# A nanobody against a YgjP-like metallopeptidase domain

An arginine on a target strand marks this site, a surface where helix, loop and strand meet and charged side chains lie among nonpolar ones. The target is a YgjP-like metallopeptidase domain-containing protein from Desulfobacter, possibly just one domain of it, and the binder is a nanobody (VHH).

Target sequence: MQGIRRFFPASPKGWEYDLVYKRIRHIYFRIYPDKKIVRISAPSQITPQTLERAIQAKSAWLMEKMNALGNVPLPSNPWPAMKDSCSCMVWGRQRPVVRGALNSRPGICLTTESEIIIRVPSDFDAKKEETLWNRWLRSLLTERIQILLEKWQPVMGVEPSEVRLKKMKTRWGSCNTIVRRIWINAVLVHLEPCLLEYVLVHELVHLLEPGHTKRFYQIMETYLPDWKIKESRLNQIALRQCLSN

Starting nanobody: QVQLVETGGGLVQPGGSLRLSCTASGDGEPPFGENWVRQAPGKGLEWLSGIYVIGGKTYYADSVKGRFTISRDNAKNTLYLQMNSLQPDDTAVYFCAKSTWYVAPGSGNVDAFDYWGQGTQVTVSS

All structures here are predicted, and every binding outcome is computed from their interfaces rather than measured. Numbering is sequential along each chain and follows no antibody scheme. Each round makes one or more replacements in the template, the best design so far, and is compared with it.

## CDR2 and CDR1 on the helical surface

In round 1, p.Tyr52Ser shortens a CDR2 side chain that rests against target Gln146. The variant is predicted to bind far more weakly, and the template stands. No reliable bound arrangement emerges, so it is only an inference that serine is too small to give the support of the ring.

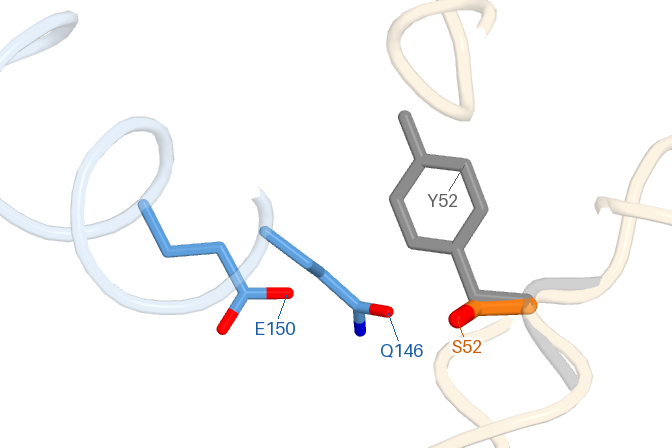
The p.Tyr52Ser variant laid onto the template's pose, with the old side chain gray, the new one orange, and target Gln146 and Glu150 blue. Each close-up shows one of several predicted models, with close polar atoms joined by dashes; a bond that most other predictions lack is treated as absent in the text.

Round 2 makes p.Glu29Ser in CDR1, where the glutamate forms a salt bridge with target Arg138. This is expected to reduce affinity sharply, and Glu29 stays. The complex cannot be modelled with confidence, plausibly because a short, neutral side chain cannot replace the charge pair.

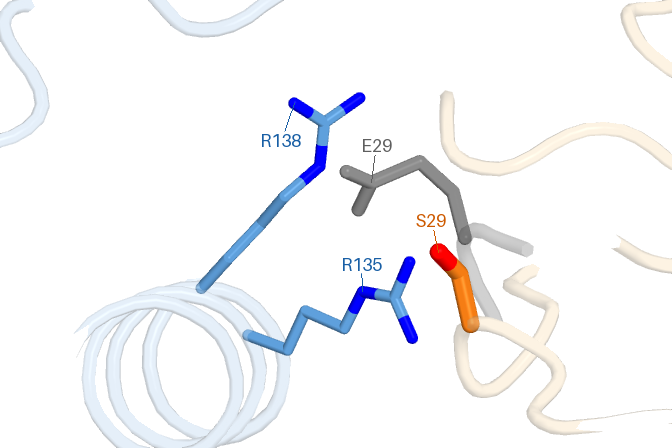
Replacement p.Glu29Ser, with target Arg135 and Arg138.

## CDR3 along the strand and loop

Binder Trp101 lies against target Arg138, Arg164 (the strand arginine) and Leu165, and round 3 changes it with p.Trp101His. The result is a far better predicted binder and becomes the template. His101 hydrogen-bonds to target Glu162 and Arg164 and packs against Val163 and Arg164, while binder Tyr102 loses its contact with target Pro160. A compact ring with polar nitrogens probably suits this charged strand better than the bulky indole.

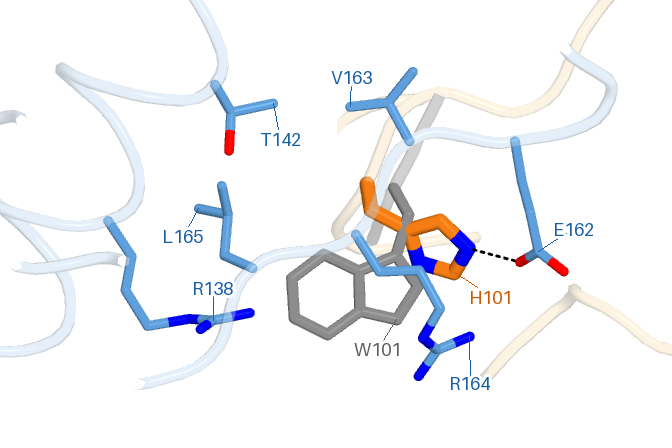
Replacement p.Trp101His among target Arg138, Glu162, Val163, Arg164 and Leu165.

Round 4, p.Gly106Ser, adds a side chain at a CDR3 position with no lasting target contact. It is predicted to be tolerated, with no real change, and is not kept. The serine hydrogen-bonds to target Glu159, but may simply be trading bonds to water for a similar one to the loop.

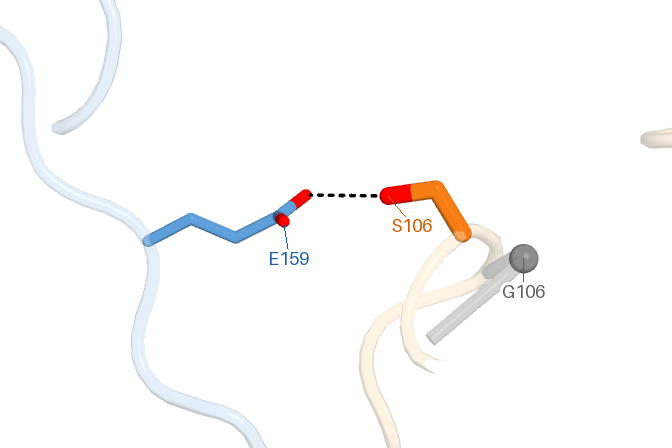
Replacement p.Gly106Ser beside target Glu159.

In round 5, p.Tyr102Leu alters a residue that sits against target Leu149, Glu162 and Val163 and hydrogen-bonds to Val163, backbone to backbone. The variant is expected to be a much weaker binder, so Tyr102 remains. Its placement on the target is uncertain. Leucine has the same backbone groups, which suggests that the ring is needed to seat this part of CDR3.

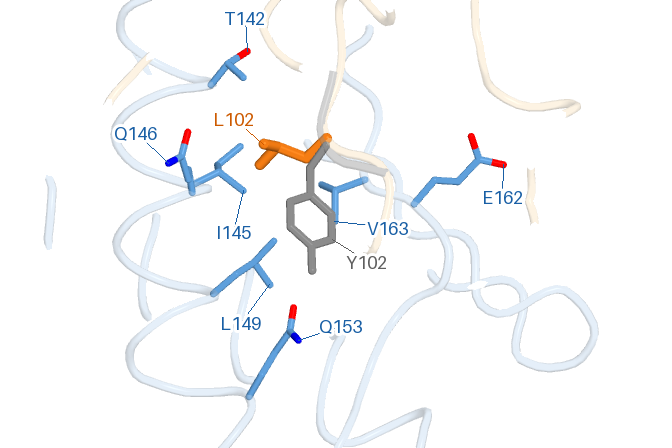
Replacement p.Tyr102Leu, with target residues including Leu149, Gln153, Glu162 and Val163.

## The patch around target Gln146

Round 6 makes p.Phe32Ile in CDR1, whose ring covers target Thr142 and Gln146. The replacement is predicted to be severely damaging and is dropped. No dependable pose is found; a side chain branched close to the backbone may fit poorly where a flat ring lay.

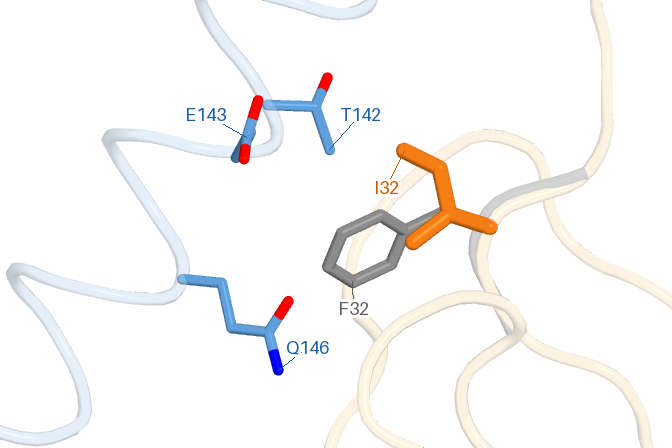
The p.Phe32Ile variant laid onto the template's pose, with target Thr142, Glu143 and Gln146.

Round 7 combines p.Phe32Ser, p.Ile54Arg and p.Ser107Gln. In the template, Phe32 covers target Thr142 and Gln146, Ile54 in CDR2 touches target Glu143 and makes a backbone hydrogen bond to Gln146, and Ser107 in CDR3 has no consistent contact. Together the replacements are expected to enhance affinity, and all three enter the template.

Ser32 only grazes the ring's former partners, Arg54 lies on target Ile147 and forms a salt bridge with Glu150, and Gln107 still makes no steady contact. Arginine's long stem and positive tip plausibly suit this partly acidic helical surface, but the round cannot assign credit to any one replacement.

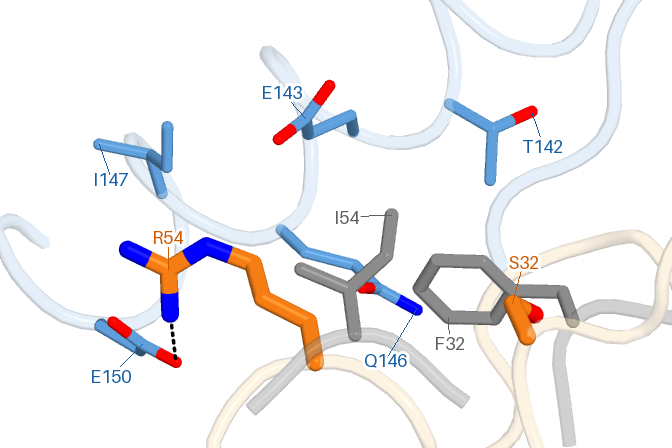
Replacements p.Ile54Arg and p.Phe32Ser, with target Thr142, Glu143, Gln146, Ile147 and Glu150.

In round 8, p.Ser32Leu enlarges the serine that skims target Thr142 and Gln146. Predicted affinity is about the same, and the template keeps serine. Leucine does reach Gln146, but aliphatic bulk alone apparently adds little here.

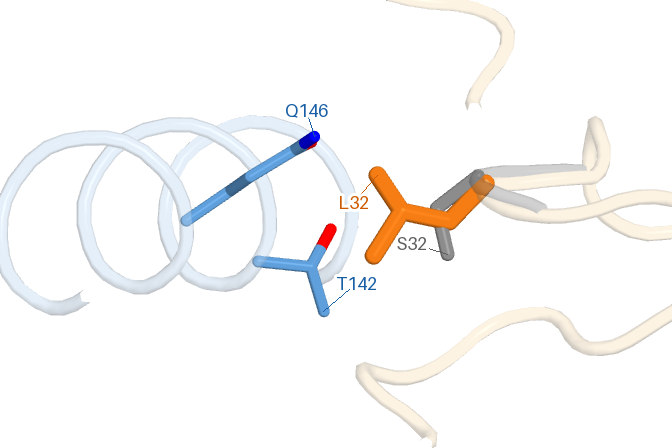
Replacement p.Ser32Leu beside target Thr142 and Gln146.

## Contacts on the strand and the helix

Round 9 makes p.His101Asn, at the ring that hydrogen-bonds to target Glu162 and leans on Val163 and Arg164. This gives a much poorer predicted binder, and histidine stays. There is no trustworthy pose to inspect, but asparagine can also form hydrogen bonds, so polarity alone seems insufficient.

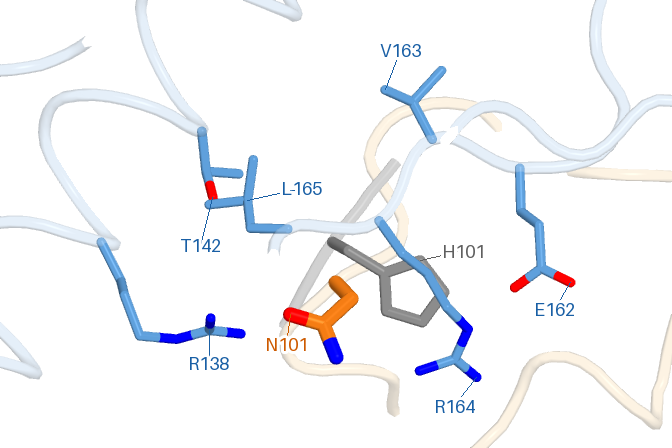
The p.His101Asn variant laid onto the template's pose, with target residues including Glu162, Val163 and Arg164.

In round 10, p.Ser32Phe returns the starting residue to the spot where serine only brushes target Thr142 and Gln146. The variant is predicted to bind more tightly and becomes the template. Phe32 again covers both residues, and binder Arg54 gains a backbone hydrogen bond to Gln146. The broad ring probably fits this patch better than serine or leucine, implying that the gain in round 7 comes despite p.Phe32Ser.

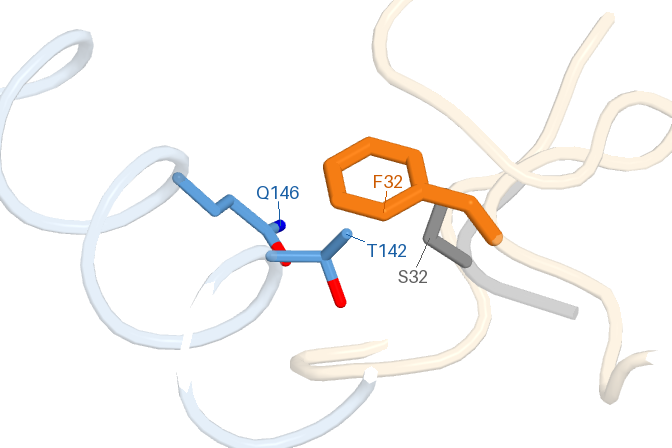
Replacement p.Ser32Phe, with target Thr142 and Gln146.

Round 11 introduces p.His101Ile where histidine hydrogen-bonds to target Glu162 and Arg164 and rests on Val163 and Arg164. A large reduction in affinity is expected, and the template is unchanged. Isoleucine keeps only the packing against Arg164. Alongside tryptophan and asparagine, this suggests that the position favors a small ring and hydrogen bonding together.

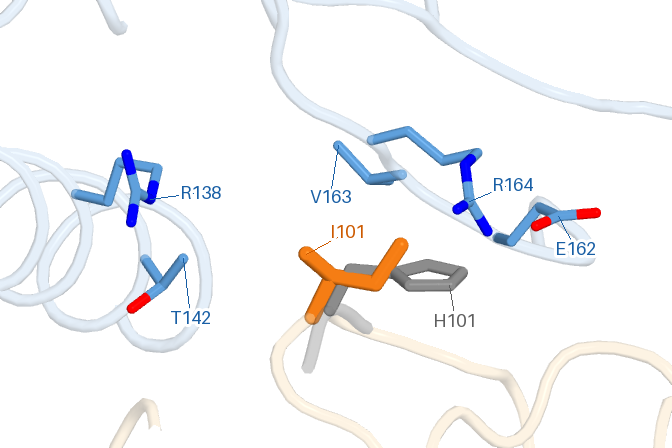
Replacement p.His101Ile among target Arg138, Thr142, Glu162, Val163 and Arg164.

## The CDR1 edge

Round 12, p.Gly28Gln, places a long polar side chain where glycine makes only glancing contact with target Arg135. The variant is an about equally good predicted binder and is not carried forward. Glutamine scarcely engages Arg135 either, and a new contact between binder Ala112 and target Glu162 brings no evident benefit.

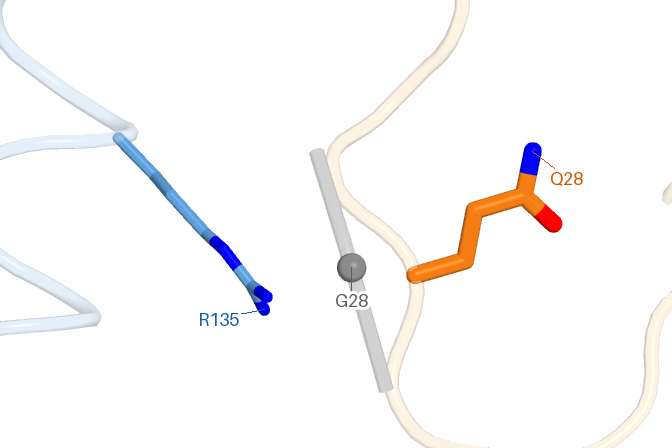
Replacement p.Gly28Gln beside target Arg135.

## CDR3 around target Ser161

Round 13 brings together p.His101Tyr, p.Ala104Gly and p.Asn109Pro. His101 engages target Glu162, Val163 and Arg164. Ala104 sits against target Glu159 and Ser161, pairing its backbone with that of Ser161, which binder Asn109 also touches and hydrogen-bonds to. The combination is predicted to be highly damaging and is set aside. No convincing complex is obtained. A larger ring, a more flexible backbone and a lost amide could each contribute, and their effects cannot be separated.

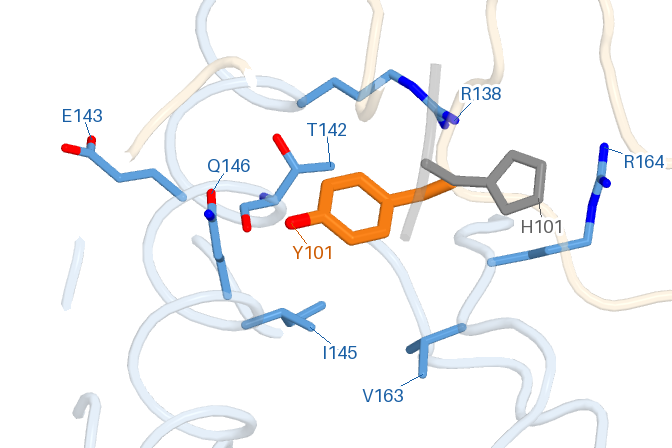
Replacement p.His101Tyr, with the variant laid onto the template's pose near target Arg138, Thr142, Val163 and Arg164.

Round 14 makes p.Phe32Met, p.Ala104Val and p.Ala112Val. Beforehand, Phe32 covers target Thr142 and Gln146, Ala104 meets target Glu159 and Ser161, and Ala112 lightly touches target Glu162 and Arg164. The variant is expected to be a far weaker binder, so the template holds. Its bound position is unresolved. Crowding by either valine or loss of the ring might be responsible, but none is isolated.

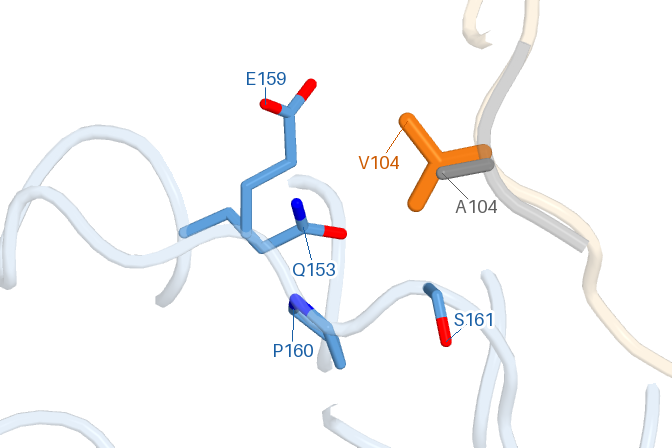
Replacement p.Ala104Val, with target Gln153, Glu159, Pro160 and Ser161.

## The whole interface

The best design overall is the template from round 10. It differs from the start by p.Ile54Arg, p.Trp101His and p.Ser107Gln, has a confidently modelled interface, and is predicted to bind far more tightly.

Final nanobody: QVQLVETGGGLVQPGGSLRLSCTASGDGEPPFGENWVRQAPGKGLEWLSGIYVRGGKTYYADSVKGRFTISRDNAKNTLYLQMNSLQPDDTAVYFCAKSTHYVAPGQGNVDAFDYWGQGTQVTVSS

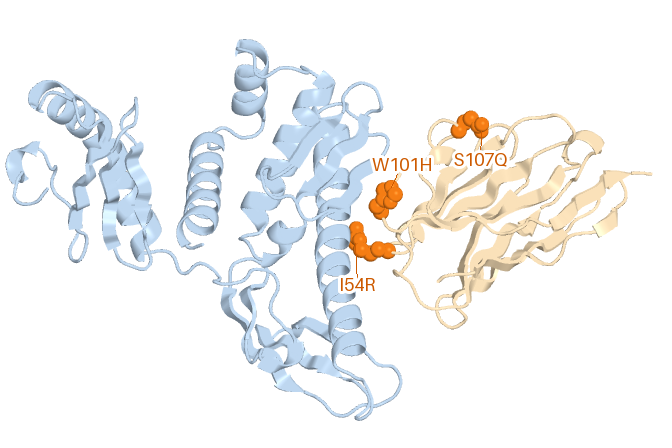
The final complex, with the target pale blue, the binder pale orange, and side chains that differ from the start as orange spheres.

Along the target's strand and loop, the predictions favor a closely fitted CDR3. Binder position 101 does best with histidine, a small polar ring facing target Glu162 and Arg164. Binder Tyr102 lies against target Leu149, hydrogen-bonds to Gln153 and pairs its backbone with Val163. Binder Ala104 and Asn109 hold target Ser161, and binder Asp114 forms a salt bridge with target Arg164, though none of these three is varied alone.

On the helical surface, the predictions favor an acid at binder position 29 for target Arg138, next to the untested salt bridge from binder Asp27 to target Arg135, and phenylalanine at 32 over target Thr142 and Gln146. Binder Arg54 ends up against target Glu143 and Ile147, without the Glu150 salt bridge, and its predicted advantage cannot be separated from that of Gln107. Binder Tyr52 is worth keeping on the evidence of round 1, although it is not among the final contacts.

The predictions argue against serine at binder positions 29 or 52, isoleucine at 32, leucine at 102, and tryptophan, asparagine or isoleucine at 101. The polar side chains added at the peripheral positions 28 and 106 offer no expected gain.